# Designing a minibinder against ribosomal protein bL21

The target is large ribosomal subunit protein bL21 from Planctomycetota, or possibly one domain of it: MYAIIVDGGRQYRVEPGMELDLDYREIQSGENITLAKVLCVGGEEGLTLGTPTVEGTVVTASVLGPKQGEKIYVQKFRRRKHSKKRTGHRPLYTRVRIESIGAA

The starting design is an 87-residue minibinder: DVKMRKFRSLLSQIGQYAEKAGDKDSRQLWRSMEKYLRKAKSRKEKLKIAEKMVLIYEAIYPSTDDKSSRNIKRILRALRALIKLLQ

Folding the sequences together gives this model.
Amino acid sequence: MYAIIVDGGRQYRVEPGMELDLDYREIQSGENITLAKVLCVGGEEGLTLGTPTVEGTVVTASVLGPKQGEKIYVQKFRRRKHSKKRTGHRPLYTRVRIESIGAA
Amino acid sequence: DVKMRKFRSLLSQIGQYAEKAGDKDSRQLWRSMEKYLRKAKSRKEKLKIAEKMVLIYEAIYPSTDDKSSRNIKRILRALRALIKLLQ
Repeated sequence: MYAIIVDGGRQYRVEPGMELDLDYREIQSGENITLAKVLCVGGEEGLTLGTPTVEGTVVTASVLGPKQGEKIYVQKFRRRKHSKKRTGHRPLYTRVRIESIGAA
Repeated sequence: DVKMRKFRSLLSQIGQYAEKAGDKDSRQLWRSMEKYLRKAKSRKEKLKIAEKMVLIYEAIYPSTDDKSSRNIKRILRALRALIKLLQ
């Protein structure tokens, strides 16, 4: 059984027990979140397509903690009279474990 | 009239590729898409359905080089042509 969800403008294929990195949010490790933008649910019983989402179905996940991604640089390199402007940072994600796909 | 003929042709192609893909999800996605497109009352609604189907197919079938993915790639190509037609 799997679901296709949208979170933060990105789509994810998720199954119970799976871990993934979502857009950062300020939620403590061990707490649960509900991912309600479910586009479809698939499995052996067939596929249910949302209109626009699958009503009455949510994905429950538990927060494992914050995660830093690979370092990215925002660099605009052009010759300018003042321009040494470079920011480097690691994007933050929230790592979660998918606990269930089911009725809200 | 010419747009409606192209629309129906693209839907027929998607259905043929879904059958050739041979997997249950691709056929059910095709049947669901056809059902919702038939219910849609405007070109704008049809466009939204087609765009959602691309997202769903891409999420269910990650890019691979196996033989079964060829029909999925053809479905996606036809869906993108359909989106262009509806824009």

Every structure and effect described here is a computational prediction, judged at the binding interface, and none is a measurement.

## The binder's three helices

What happens if the binder receives L29S/L55Y/I60L, one mutation in helix 2 and two in helix 3? The starting design has no reliable placement on the target, so the old residues have no known partners. The variant is predicted to be damaging. Its placement is also uncertain, and the three mutations cannot be judged separately. The starting sequence remains the working design, the one to which new mutations are added.

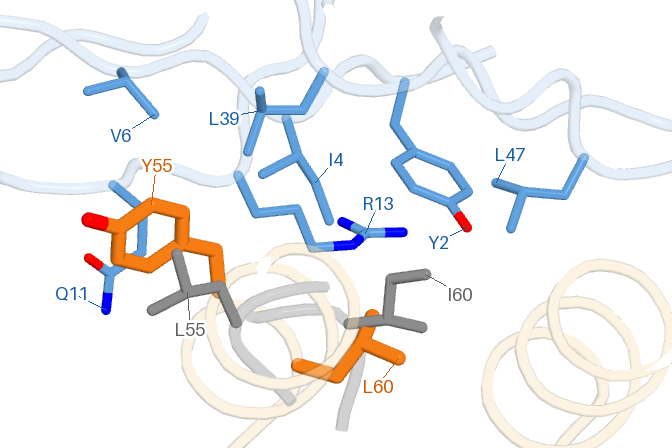
L55Y and I60L near target Y2, I4, Q11 and L39, with old side chains in gray, new ones in orange and target residues in blue. Dashes in these pictures mark polar contacts in a single prediction; the text counts only contacts that most of the models share.

Does K52R, in helix 3, make a difference? The lysine has no contacts we can trust. The swap is predicted to be tolerated, with no real gain, and is not kept. Arginine preserves the positive charge and long reach, which may be why so little changes, and the pose remains unresolved.

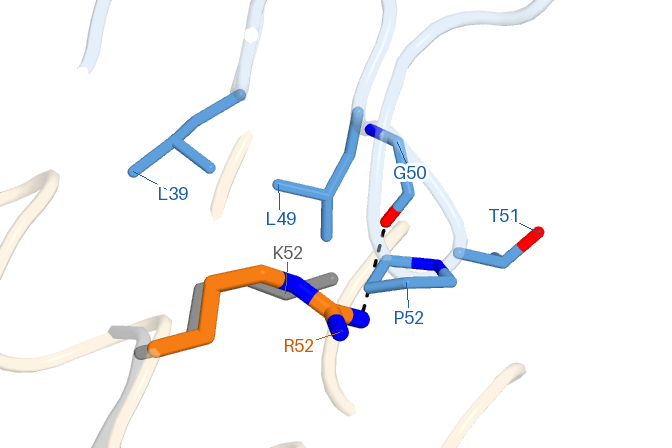
K52R with target L39, L49, G50, T51 and P52.

What about the same exchange in helix 1, K6R, where the lysine likewise has no established partner? This too is predicted to be tolerated. The binder still finds no definite position, and the working design keeps K6.

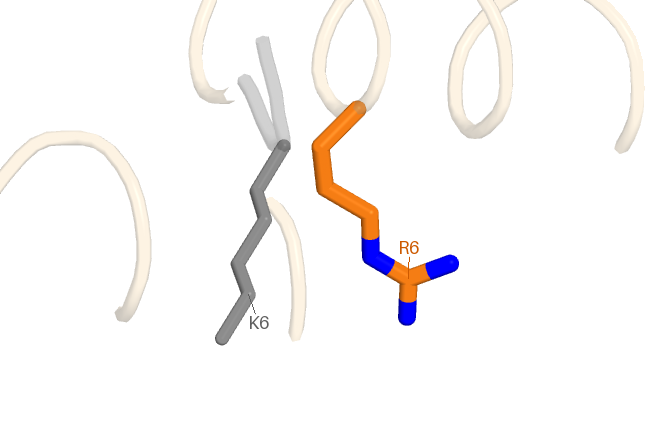
K6R, with no target residue near enough to be drawn.

How does D25E/Y36F/I60K fare? It lengthens an acid and removes a hydroxyl in helix 2, and puts a charge into helix 3, all at positions whose contacts are unknown. The combination is predicted to be damaging. No dependable pose emerges to show which mutation is responsible.

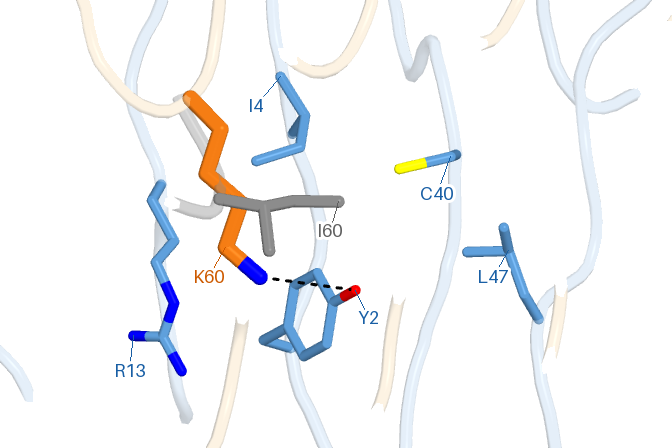
I60K with target Y2, I4, R13, C40 and L47.

Suppose helix 2 takes only L29K, replacing a leucine with no assigned partner. What follows? The prediction is that lysine is damaging. The binder's placement stays doubtful, so we can only infer that this position prefers a nonpolar side chain to a charged one.

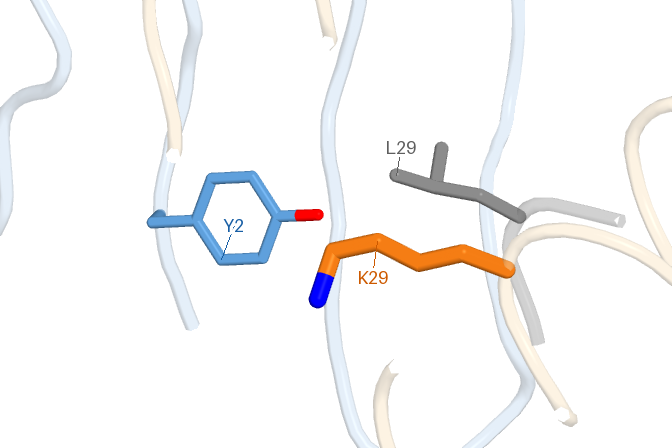
L29K near target Y2, with the old binder laid onto the new pose.

And what does D25E do alone, given that the aspartate in helix 2 has no known contact? It is predicted to be advantageous, and the variant becomes the working design. The binder now settles into a credible pose, with E25 brushing the target's Y2 and R13. An extra methylene may bring the carboxylate within reach of these polar side chains, and glutamate also suits a helix better than aspartate. Such light contacts, however, hardly explain the change by themselves.

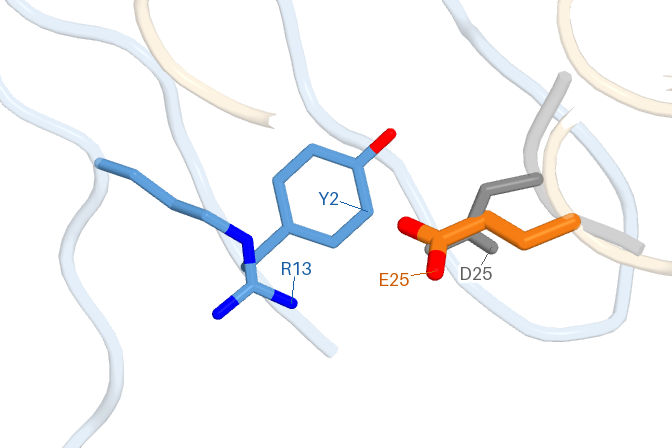
D25E near target Y2 and R13, with the old binder laid onto the new pose.

## The face formed by helices 2 and 3

What is the effect of M33R/Y36R/A59G? In helix 2, M33 rests against the target's L47, while Y36 lies on the target's L49 and hydrogen-bonds to its backbone. In helix 3, A59 meets the target's I4 and Q11. The variant is predicted to be severely damaging, and the pose dissolves into uncertainty. Arginines facing leucines are a plausible cause, as is a glycine that removes packing and loosens the helix, but the variant does not distinguish between them.

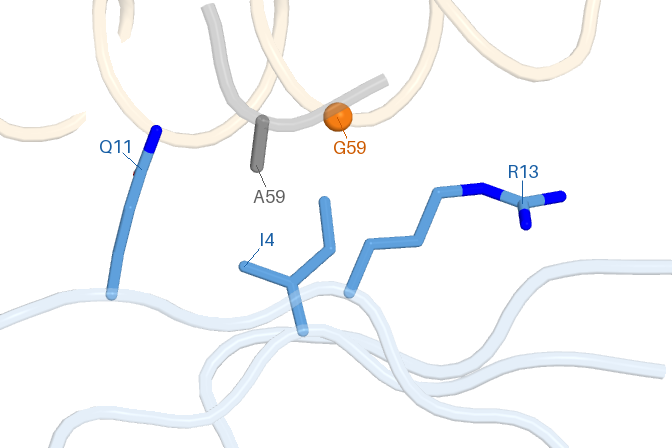
A59G with target I4, Q11 and R13.

What does A59V do to the spot where alanine touches the target's I4 and Q11? Valine is predicted to be tolerated, though it brings no advantage and is not adopted. It still meets I4 but trades Q11 for R13, and the binder's L55 loses contact with the target's L39. There seems to be room for a little more bulk, at the price of packing nearby.

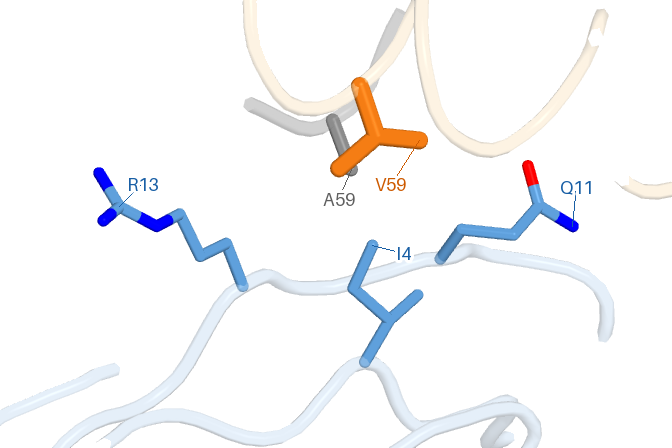
A59V with target I4, Q11 and R13.

How much does Y36F matter, when it removes only the hydroxyl from the tyrosine that contacts the target's L49 and bonds to its backbone? It is predicted to be highly damaging, leaving the binder without a trustworthy position. Phenylalanine keeps the ring but has no side-chain group to donate that hydrogen bond. We can infer that, in this working design, the hydroxyl helps hold helix 2 against the target's strand.

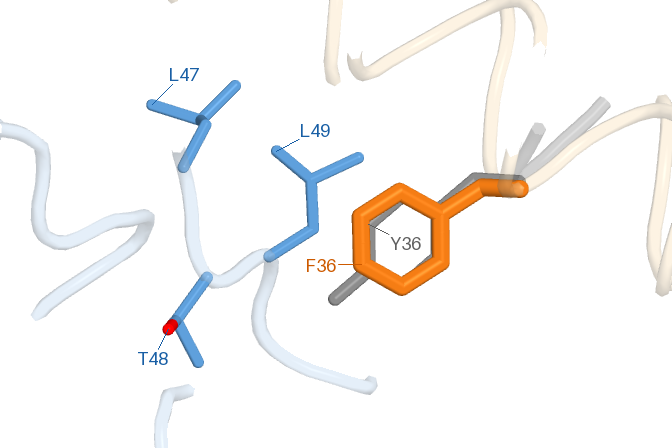
Y36F with target L47, T48 and L49.

What should we expect of Y36V/K52M/A59Y? Y36 and A59 have the contacts just described, and K52 lies along the target's L49 while hydrogen-bonding to the backbone of G50 and P52. Together the mutations are predicted to be very damaging, and no clear pose survives. Losing the hydroxyl at 36 could be enough, judging from Y36F. Methionine also gives up lysine's hydrogen bonds, and tyrosine may be too large for position 59.

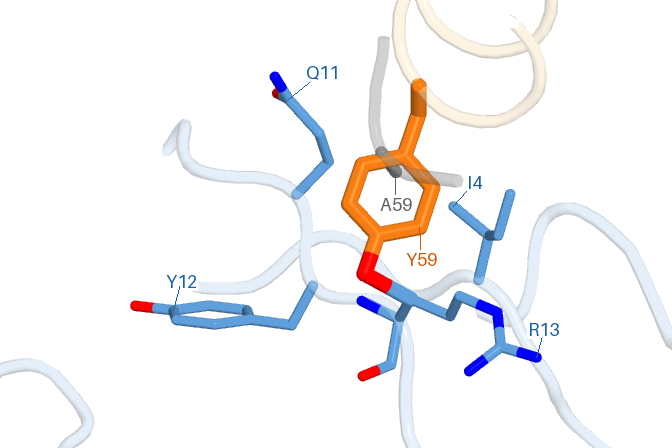
A59Y with target I4, Q11, Y12 and R13.

The binder's L29 sits against the target's L47, so what comes of L29N? Asparagine is predicted to be damaging. It forms a hydrogen bond to the target's Y2, but the L47 contact goes, and the binder's I56 comes away from the target's I4. The new bond apparently does not repay the lost hydrophobic packing, which agrees with the result for lysine here.

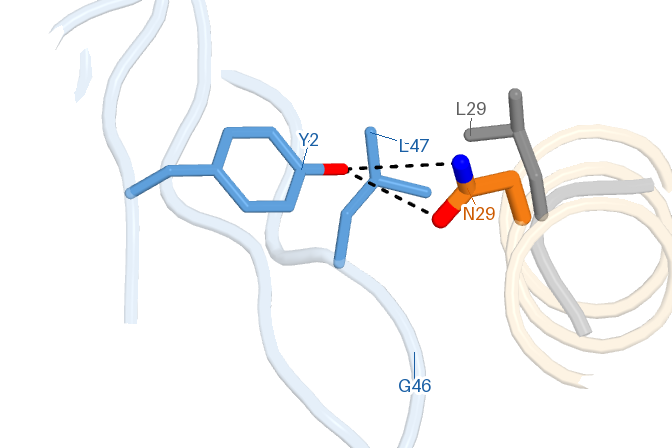
L29N with target Y2, G46 and L47.

What if I60V takes one carbon from the isoleucine that lies against the target's Y2 and I4? This small trim is predicted to be damaging. Valine touches the target's R13 instead of either former partner. The likely reason is that it is too short to fill the space against the aromatic ring and the neighbouring isoleucine.

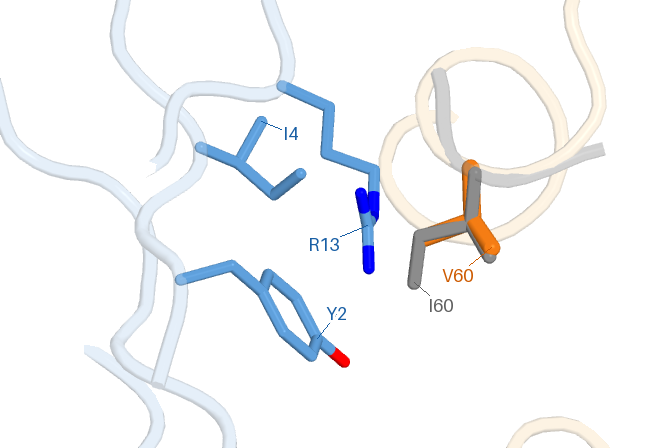
I60V with target Y2, I4 and R13.

## Around the target's L39 and its 49–52 segment

How does K24R/K52S/S63E turn out? K24 in helix 2 and S63 in the loop after helix 3 have no lasting target contact, whereas K52 lies on the target's L49 and bonds to the backbone of G50 and P52. The variant is predicted to be advantageous, and all three mutations enter the working design. R24 and E63 make no consistent contact, S52 only grazes the target's L39 and P52, and the binder's I56 gains packing against L39. A smaller residue at 52 may let helix 3 settle closer, but no mutation can be credited individually.

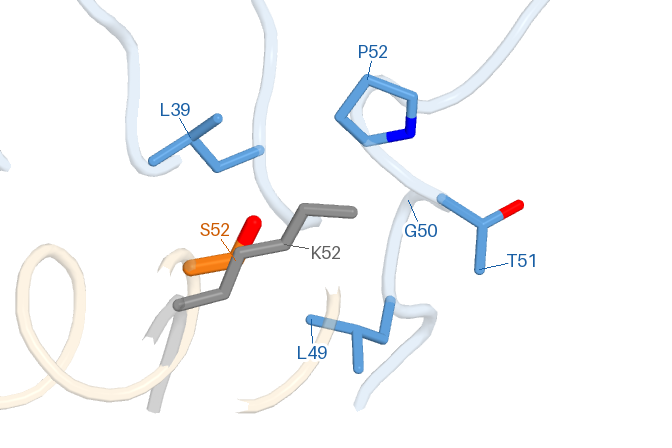
K52S with target L39, L49, G50, T51 and P52.

What does a charge reversal, K35E, do at a helix 2 position with no persistent target contact? It is predicted to be damaging. E35 does not engage the target either, yet the binder's Y36 gains contact with the target's T51, and the binder's I49 parts from the target's L49. The effect seems indirect, perhaps through altered charge interactions within the binder, and the contacts do not settle the cause.

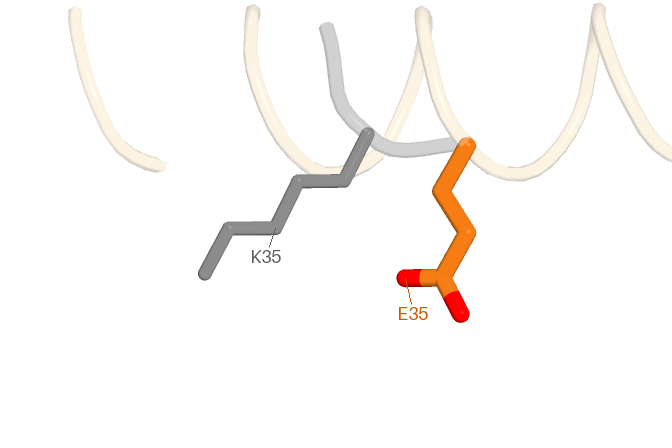
K35E, with no target residue near enough to be drawn.

How does I60V behave in the present working design, where the isoleucine still meets the target's Y2 and I4? This time it is predicted to be severely damaging, and the binder can no longer be placed with confidence. The same shortening has now been unfavorable in two backgrounds, strengthening the inference that this patch needs isoleucine's full reach.

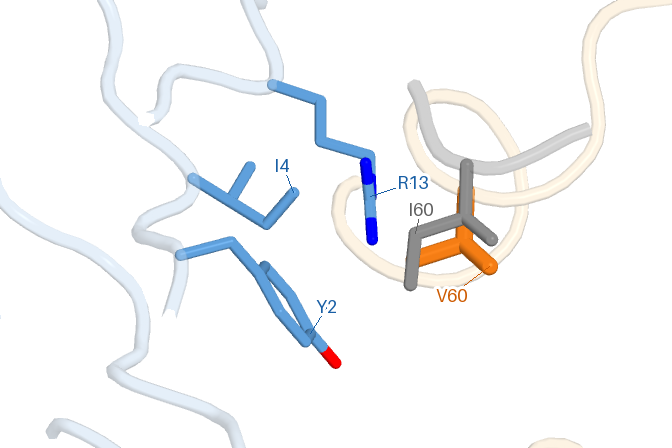
I60V in the updated working design, with target Y2, I4 and R13.

What happens with L29M/I49Q/L55D? L29 now only skims the target's Y2 and L47. In helix 3, I49 lies against the target's L49 and T51, while L55 contacts Q11 and L39 and hydrogen-bonds to Q11 through backbone. The set is predicted to be strongly damaging.

M29 rests on the target's L47, Q49 bonds to the backbone of G50, and D55 sits against V6 and L39. The binder's E25 gains a bond to Y2, S32 reaches the target's L49, and Y36 reaches T51. However, Y36 loses its backbone bond and I60 leaves Y2. A carboxylate against valine and leucine is a reasonable suspect, since burying a charge is costly, but it is not tested alone.

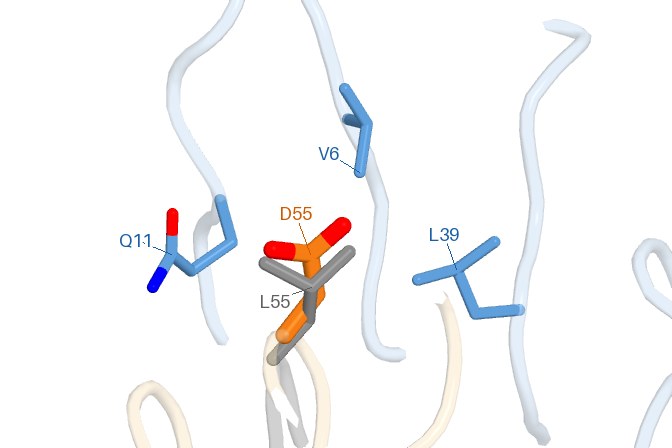
L55D with target V6, Q11 and L39.

What, then, does I49Q do by itself, replacing the isoleucine that meets the target's L49 and T51? It is predicted to be highly advantageous and joins the working design. The glutamine hydrogen-bonds to the backbone of the target's G50. In helix 2, E25 now lies against the target's Y2 and bonds to it, and Q28 reaches L47, although Y36 gives up both its packing and its bond to the target's L49.

An amide can satisfy an exposed loop backbone as isoleucine cannot, and this new anchor may make the tyrosine's bond dispensable. The result also points to L29M, L55D or their combination with I49Q as the source of the previous variant's damage.

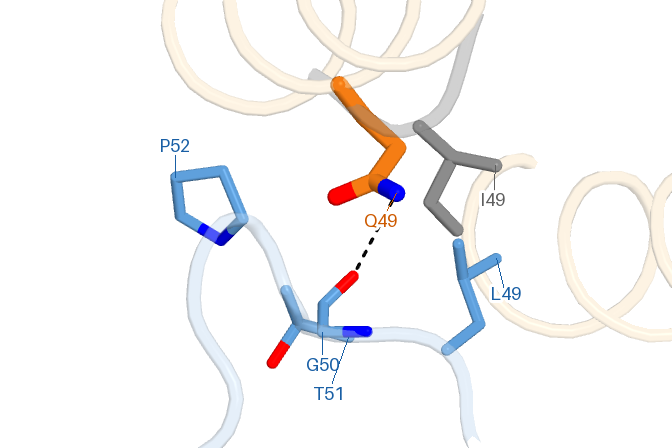
I49Q with target L49, G50, T51 and P52.

## Near the target's Q11

What does P62R bring to the loop after helix 3, where the proline has no regular contact with the target? The mutation is predicted to be very damaging. R62 bonds to the backbone of the target's Q11, but the pose shifts, pulling Q28 off the target's L47 and I60 off both Y2 and I4. Proline's rigidity may help set the shape of this loop, or the new bond may draw the binder out of register.

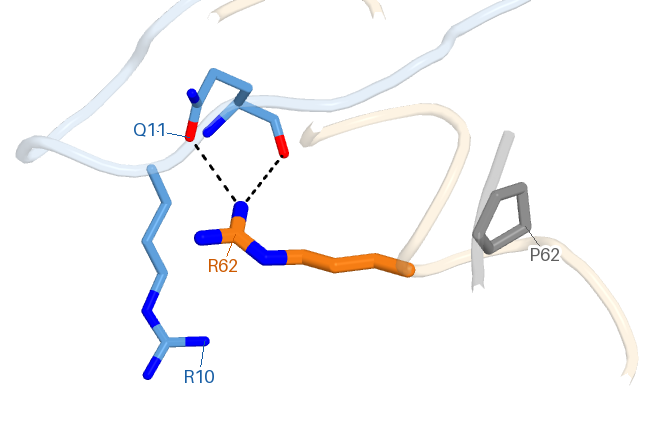
P62R with target R10 and Q11.

How does the design respond to E25S/E58D/A59V? E25 lies against the target's Y2 and bonds to it, E58 in helix 3 bonds to Q11, and A59 touches I4 and Q11. The predicted effect is severely damaging. D58 and V59 keep their predecessors' partners, but S25 makes only glancing contact with Y2 and L47, and I60 loses I4. Serine is probably too short to do glutamate's job. Still, the shorter acid at 58 may contribute, as may the valine, which was tolerated only in an earlier background.

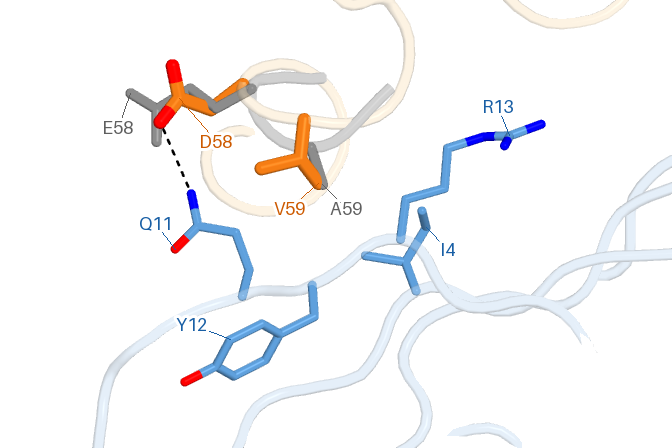
A59V and E58D with target I4, Q11, Y12 and R13.

## What bL21 asks of a binder

The best design overall carries K24R/D25E/I49Q/K52S/S63E and is predicted to be far better than the start, with a confidently modelled interface: DVKMRKFRSLLSQIGQYAEKAGDRESRQLWRSMEKYLRKAKSRKEKLKQAESMVLIYEAIYPETDDKSSRNIKRILRALRALIKLLQ

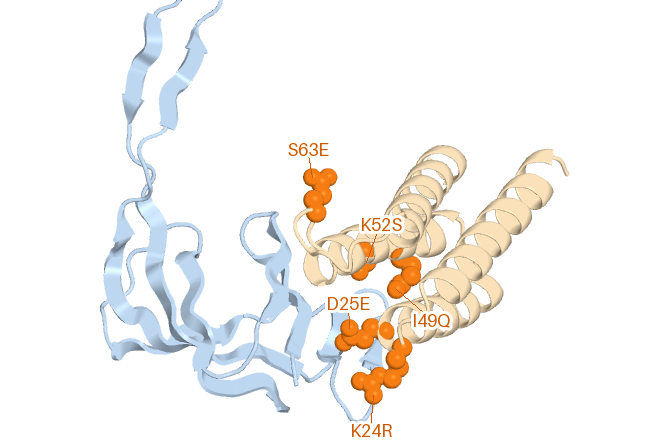
The whole final complex, with the target in pale blue, the binder in pale orange and side chains that differ from the start as orange spheres.

The predictions favor a hydrophobic face on helices 2 and 3 that covers the target's strands. The binder's I60 meets the target's Y2 and I4, I56 meets I4, L39 and C40, L55 meets Q11 and L39, and A59 meets I4 and Q11. The binder's Q28 and L29 cover the target's L47, while S32 and M53 cover its L49. The evidence is clearest for a full-length isoleucine at 60 and leucine at 29. Position 59 accepts alanine or, in one background, valine.

Around that face, the predictions favor polar side chains long enough to reach a partner. Glutamate at 25 bonds to the target's Y2, and glutamine at 49 to the backbone of G50, each supported by a single mutation. E58 also bonds to the target's Q11, and R24 to the backbone of G43, though their separate value is untested. Tyrosine remains the favored choice at 36, where it ends up against the target's T51, although its hydroxyl was tested only before Q49 arrived.

The predictions argue against shortening I60, putting lysine or asparagine at 29, reversing the charge of K35 or replacing P62 with arginine. Less certainly, they discourage charges facing the target's nonpolar residues. New hydrogen bonds are favored here when the packing on the target's Y2, I4 and L47 survives them.